The target is a bacterial DUF2188 domain-containing protein.

Target sequence: MPKRDYHVVPRNKQWAIQKEGKDRASSLHRTQKDASNEGRRLAKKNQTALVIHRCDGRIRDSHSYENNPHPPKDRKH

Starting minibinder sequence: QRVRAYFPANYRRKVSKREYREAYREALRRLRLGLVGRPVRTKSGATVAVTPRGTAVVTFPSESILFIRLN

This is the structural model for those sequences.
């Protein structure tokens, strides 16, 4: 089955993380930056993609973590 | 070619059949033509855009979101 992507979308003057095919947003965040950070974590964990939307409906950015056999390790010490 | 649609929660209460049909038709047209990136608005005000990953994203005025993919 195709993997389901995560989307960062505007919602109620906040930013929601929405997984394709789910009824509820995974979370709501006050800023796009915070939503994008958490969305990236989820997309990496699930080896799928993150799509970041603008308020006007355009796609701002898209990042795929599909087919990454060794996701980046935490490099902070 | 199969079509997979991910319906928004409570869409029948938030999105009329007319709004849905307009957006669904436009989304399929854009998916089949491979038209990526440029949003379009339907007569009812929904925004339809196709991502580089081949998902049509429909955002309705109610903020409900529909995802459509071709299999």
């Amino acid at each position: 089955m195709p993997k389901r992507d995560y989307h960062v979308v505007p919602r109620n003057k906040q930013w929601a993380i929405q997984k394709e095919g789910k009824d509820r947003a995974s979370s709501l965040h006050r800023t796009q930056k915070d939503a994008s950070n958490e969305g990236r974590r989820l997309a990496k964990k699930n080896q799928t993609a993150l799509v970041i939307h603008r308020c006007d409906g355009r796609i701002r950015d898209s990042h795929s973590y599909e087919n990454n056999p060794h996701p980046p390790k935490d490099r902070k010490h | 070619q199969r079509v997979r649609a991910y319906f928004p929660a409570n869409y029948r209460r938030k999105v009329s059949k007319r709004e849905y049909r307009e957006a669904y038709r436009e989304a399929l047209r854009r998916l089949r033509l491979g038209l990526v990136g440029r949003p379009v608005r339907t007569k009812s005000g929904a925004t339809v855009a196709v991502t580089p990953r081949g998902t049509a994203v429909v955002t309705f005025p109610s903020e409900s979101i529909l995802f459509i993919r071709l299999n």

All structures and binding effects described here come from computational prediction rather than measurement.

## Phe67 to Leu

The first design replaces Phe67 with Leu in the starting binder, which serves as the parent sequence until a variant outperforms it. Phe67, on strand 5, rests against the target's His7, Gln18 and Glu20. The replacement is predicted to impair binding and is dropped. The variant cannot be placed reliably on the target, but Leu probably covers this patch less well than a broad, flat ring.

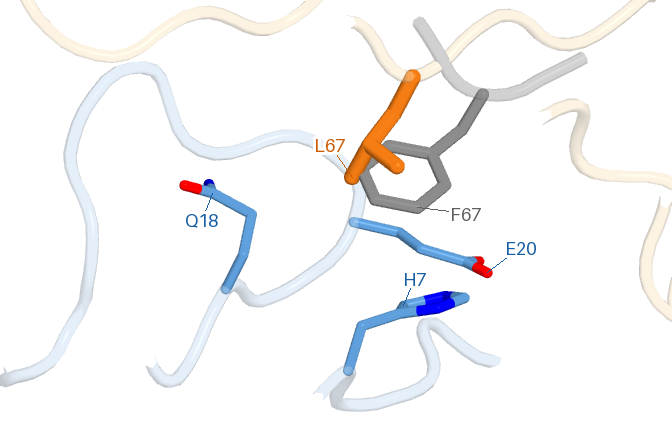
Phe67 to Leu, with the old side chain in gray, the new one in orange, and target residues His7, Gln18 and Glu20 in blue. Dashes in these pictures mark polar contacts in a single prediction; some don't hold up in repeat predictions, and the text doesn't count them.

## Arg69 to Ala

Binder Arg69, also on strand 5, forms salt bridges with target Asp5 and Glu20. Replacing it with Ala leaves predicted binding about the same, and the parent sequence stands. Ala only grazes target Met1. The salt bridges apparently add little, perhaps because water competes for these charges.

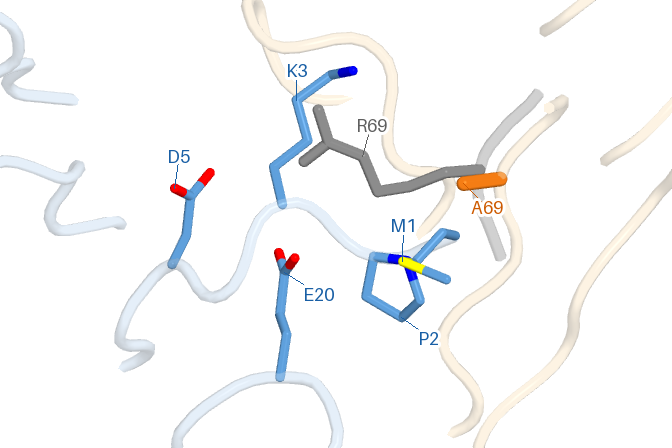
Arg69 to Ala, with target Met1, Pro2, Lys3, Asp5 and Glu20.

## Arg53 to Pro

Arg53, in a binder loop, lies against target Asp5 and Ala49 and forms salt bridges with Asp5 and Glu66. Pro here is predicted to impair binding, so Arg stays. The variant's binding geometry is uncertain. Pro removes the charge and restricts the backbone, and either could be responsible.

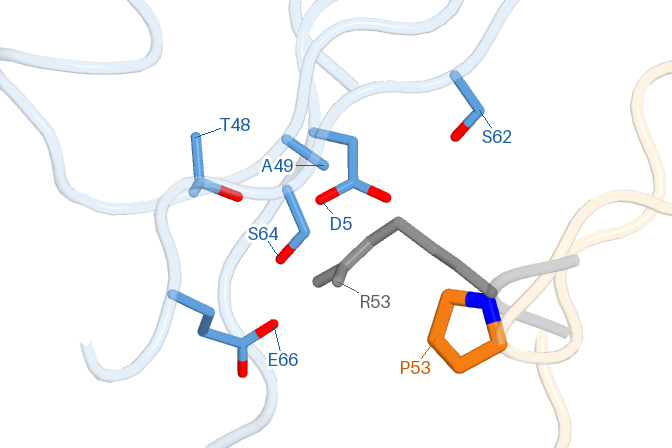
Arg53 to Pro, overlaid on the parent's pose, with target Asp5, Ala49, Glu66 and nearby residues.

## Arg53 to Asn

This design puts Asn in place of the same binder Arg53, the partner of target Asp5 and Glu66. It is predicted to impair binding and is set aside, with no dependable picture of its contacts. Since Asn lacks the backbone restriction of Pro, the two results together suggest that the long, positive side chain is what matters.

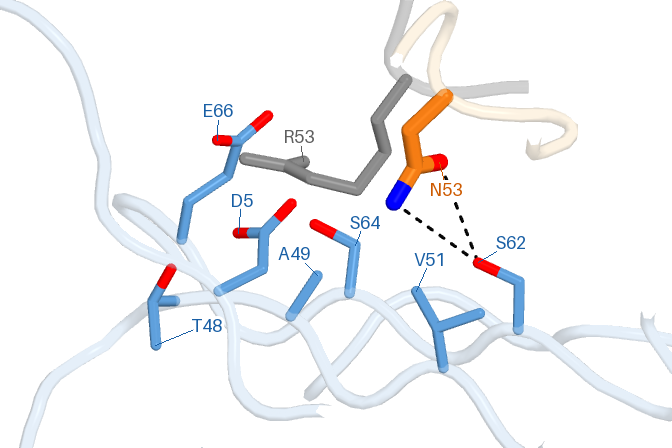
Arg53 to Asn, with target residues including Asp5, Ala49, Val51 and Glu66.

## Thr55 to Lys

On strand 4 of the binder, Thr55 hydrogen-bonds to target Glu20. Its replacement with Lys impairs predicted binding and is not kept. How the variant docks is unclear. Although Lys complements the charge of Glu, it may be too long for a space where a short hydroxyl side chain already reaches its partner.

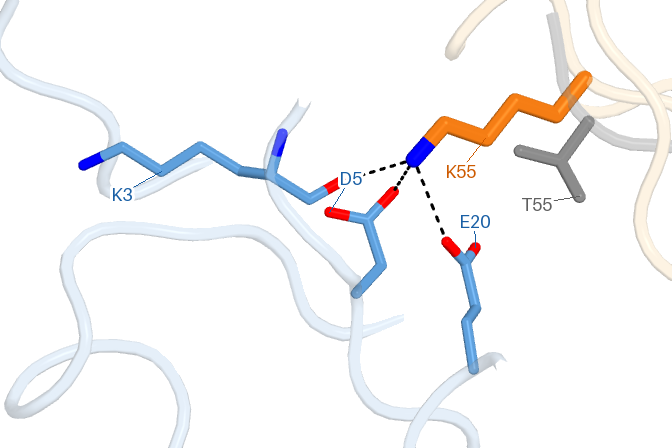
Thr55 to Lys, with target Lys3, Asp5 and Glu20.

## Phe7 to Ile

Phe7 sits in a binder loop and has no consistent contact with the target. With Ile in its place, predicted binding is essentially unchanged, and Phe is retained. Ile just brushes target Asp23, so the interface seems to have little need for a ring here.

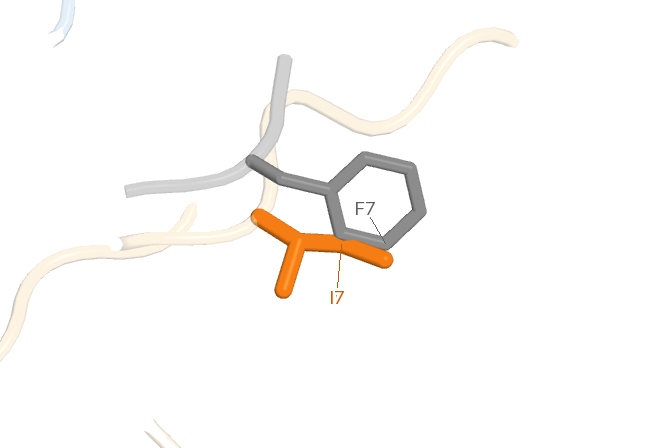
Phe7 to Ile, with no target residue near enough to be shown.

## Val57 to Glu

Binder Val57, on strand 4, sits against target His53. Changing it to Glu is predicted to impair binding, and the parent sequence keeps Val. No trustworthy arrangement of the complex emerges. Likely costs are the partial burial of a charge and the loss of a branched, nonpolar residue well suited to a strand.

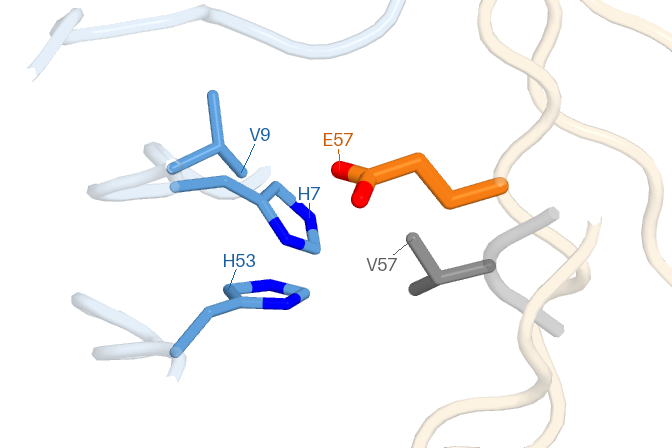
Val57 to Glu, with target His7, Val9 and His53.

## Arg4 to Met

The binder's Arg4, on strand 1, makes only glancing contact with target Met1. Replacing it with Met has no clear effect on predicted binding and is not carried forward. The new side chain finds no regular partner, consistent with a position at the margin of the interface.

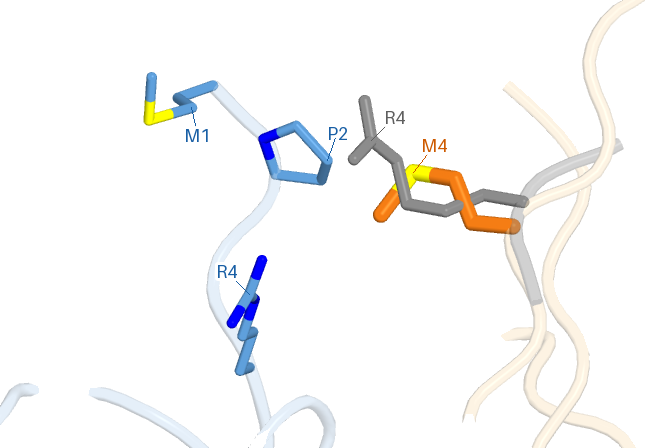
Binder Arg4 to Met, with the target's Met1, Pro2 and Arg4.

## Ile65 to Val

Ile65, on the binder's strand 5, makes a hydrophobic contact with target Val9. Shortening it to Val is predicted to impair binding, so Ile remains. The variant's placement is too uncertain to read contacts from, but even one carbon less may leave the side chain short of its partner.

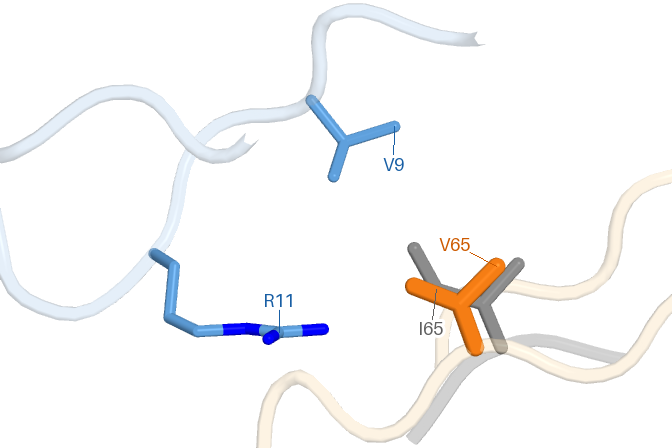
Ile65 to Val, with target Val9 and Arg11.

## Thr47 to Arg

Binder Thr47, on strand 3, lightly touches target Gly57. The design with Arg here is predicted to bind about as well as the parent sequence, which is retained. Arg skims target Cys55, Asp56 and Gly57, apparently too loosely to help. Elsewhere, binder Glu63 loses its hydrogen bond to the backbone of target Asn12, with no evident net cost.

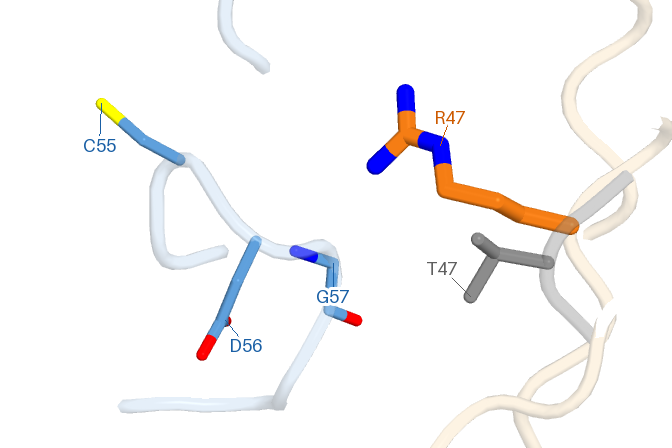
Thr47 to Arg, with target Cys55, Asp56 and Gly57.

## Pro39 to Ala

Pro39, in a binder loop, leans on target Arg58. Replacing it with Ala is predicted to improve binding, and this design becomes the parent sequence. Ala keeps the Arg58 contact, while binder Ala49 now meets target Ile59. Removing the proline ring may let the loop relax and the nearby strand settle closer to the target.

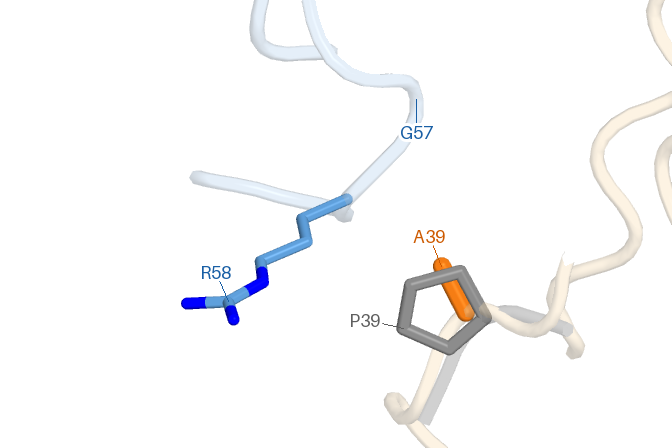
Pro39 to Ala, with target Gly57 and Arg58.

## Thr59 to Met

Binder Thr59, on strand 4, makes no lasting contact with the target. Met at this position is predicted to improve binding greatly and joins Ala39 in the parent sequence. It lies against target Val9, Pro10 and Gly57, and binder Arg69 gains a contact with target Pro2. The long, flexible, nonpolar side chain probably fills space that Thr cannot reach.

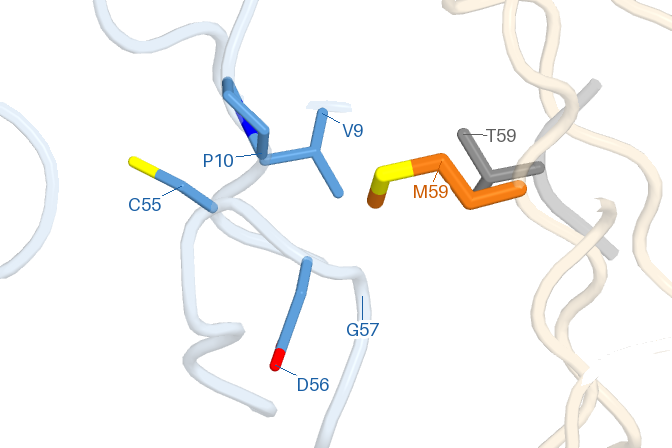
Thr59 to Met, with target Val9, Pro10, Cys55, Asp56 and Gly57.

## Glu63 to Trp

In the current parent sequence, Glu63 on strand 5 rests against target Arg11 and hydrogen-bonds to the backbone of Asn12. A Trp replacement is predicted to impair binding severely and is discarded. Trp contacts target Pro10, Arg11 and Asn12 without that hydrogen bond, and binder Met59 additionally reaches target His53. The bond's loss is tolerated in the Thr47 to Arg design, so it is unlikely to be the whole explanation. Removing a negative charge beside Arg11, or adding a bulky ring, may matter more.

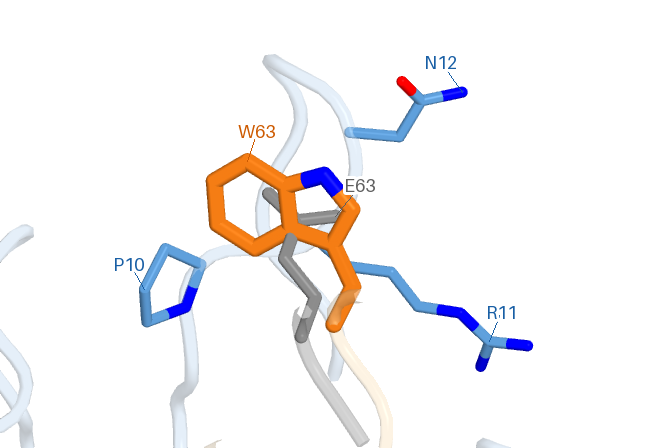
Glu63 to Trp, with target Pro10, Arg11 and Asn12.

## Arg69 to His

Binder Arg69 now lies against target Pro2, and its earlier salt bridges are no longer seen. Exchanging it for His makes little difference to predicted binding, so Arg stays. His preserves the Pro2 contact. Together with the Ala result, this suggests that the position needs neither the length nor the charge of Arg.

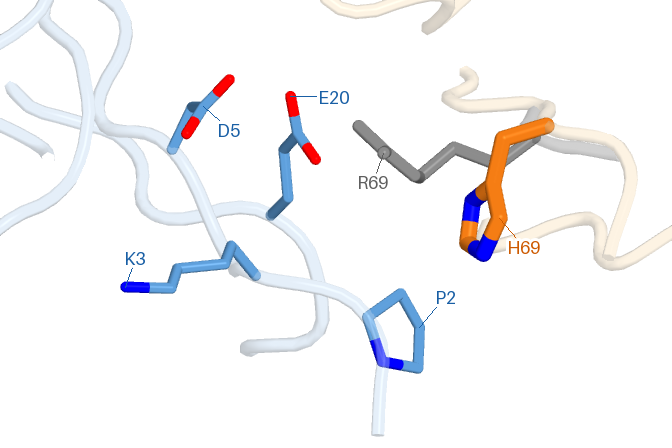
Arg69 to His, with target Pro2, Lys3, Asp5 and Glu20.

## Arg38 to Gln

Arg38 is a binder loop residue with no persistent partner on the target. Replacing it with Gln is predicted to impair binding, and the parent sequence is unchanged. Gln likewise makes no sustained contact, while binder Met59 picks up target His53. These contacts do not explain the result; an indirect effect on loop shape or overall charge is possible.

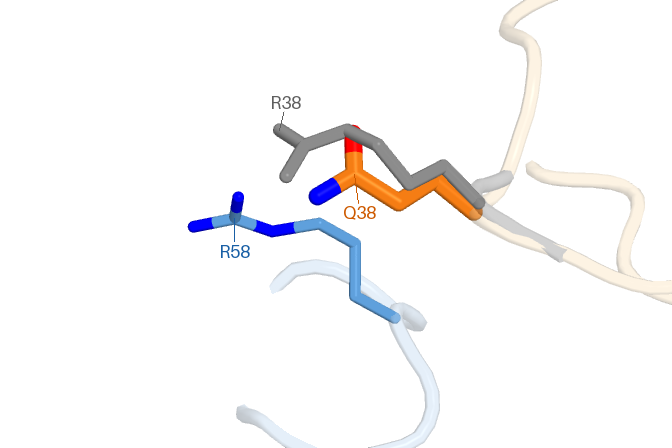
Arg38 to Gln, with target Arg58.

## Ala49 to Asp

On strand 3, binder Ala49 touches target Ile59. Asp here is predicted to improve binding and enters the parent sequence alongside Ala39 and Met59. It maintains the contact and adds a hydrogen bond to the backbone of Ile59. The short carboxylate side chain seems well placed to accept a bond from a backbone amide, which likely accounts for the gain.

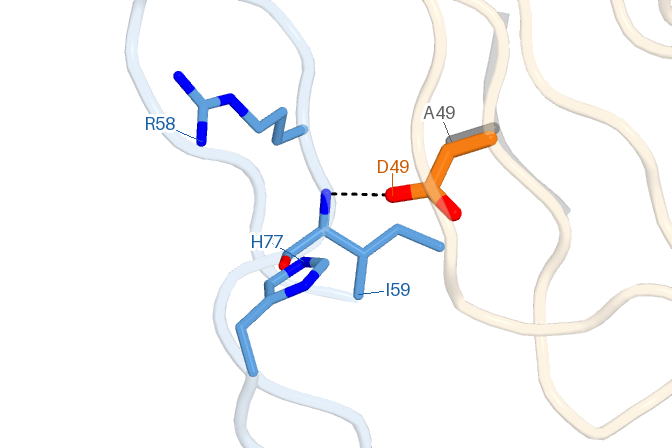
Ala49 to Asp, with target Arg58, Ile59 and His77.

## Asn10 to Glu

Asn10, in the binder's first helix, has faint contacts with target Arg11 and Asp23. The Glu replacement is predicted to be roughly neutral for binding and is not adopted. Only a marginal contact with Asp23 remains. No salt bridge to Arg11 appears, which may be why the added charge brings no benefit.

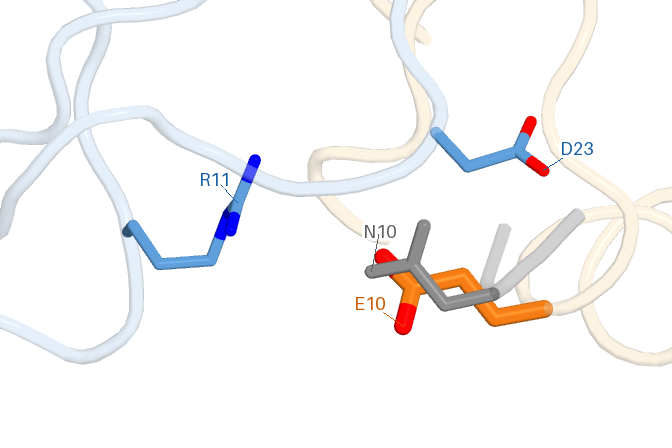
Asn10 to Glu, with target Arg11 and Asp23.

## The best design

The best design combines Pro39 to Ala, Ala49 to Asp and Thr59 to Met, and is predicted to bind far better than the starting binder.

Final sequence: QRVRAYFPANYRRKVSKREYREAYREALRRLRLGLVGRAVRTKSGATVDVTPRGTAVVMFPSESILFIRLN

Its interface is modelled with confidence. Beyond the contacts of the replaced residues, binder Tyr6 hydrogen-bonds to target Arg4, binder Tyr11 to target Arg11, and binder Thr47 to the backbone of target Asp56. The backbone of binder Ala9 also forms a hydrogen bond with target Asp23.

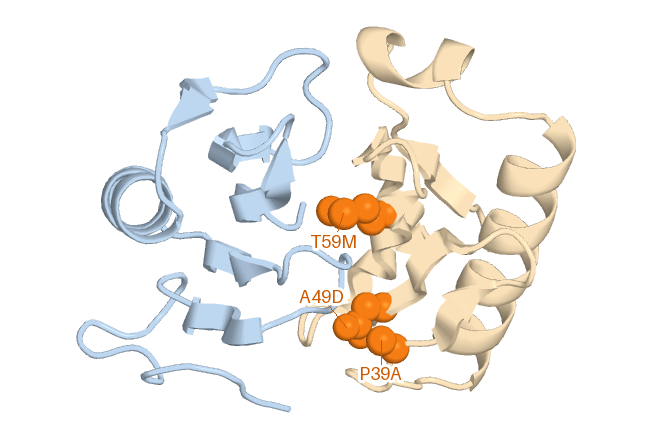
The final complex, with the target in pale blue, the binder in pale orange, and side chains that differ from the start as orange spheres.

## What the target wants from a binder

The predictions favor a nonpolar surface on binder strands 4 and 5. It consists of Val57 against target His53, a long Met59 reaching target Val9 and Pro10, Ile65 against target Val9, and an aromatic Phe67 over target His7, Gln18 and Glu20. Extending the side chain at binder position 59 gives the largest predicted gain.

Around this surface, they favor polar side chains of suitable length and charge. Binder Arg53 pairs with target Asp5 and Glu66, and the short binder Thr55 bonds to target Glu20. The binder's acidic Asp49 and Glu63 reach the target backbone at Ile59 and Asn12, respectively. In the binder loop near target Arg58, Ala is preferred to Pro at 39, and Arg to Gln at 38.

The predictions argue against shrinking binder residues 65 and 67, removing the charge at 53, or placing Lys at 55, Glu at 57 or Trp at 63. Binder positions 4, 7, 10, 47 and 69 tolerate the replacements tried, with little change in predicted binding.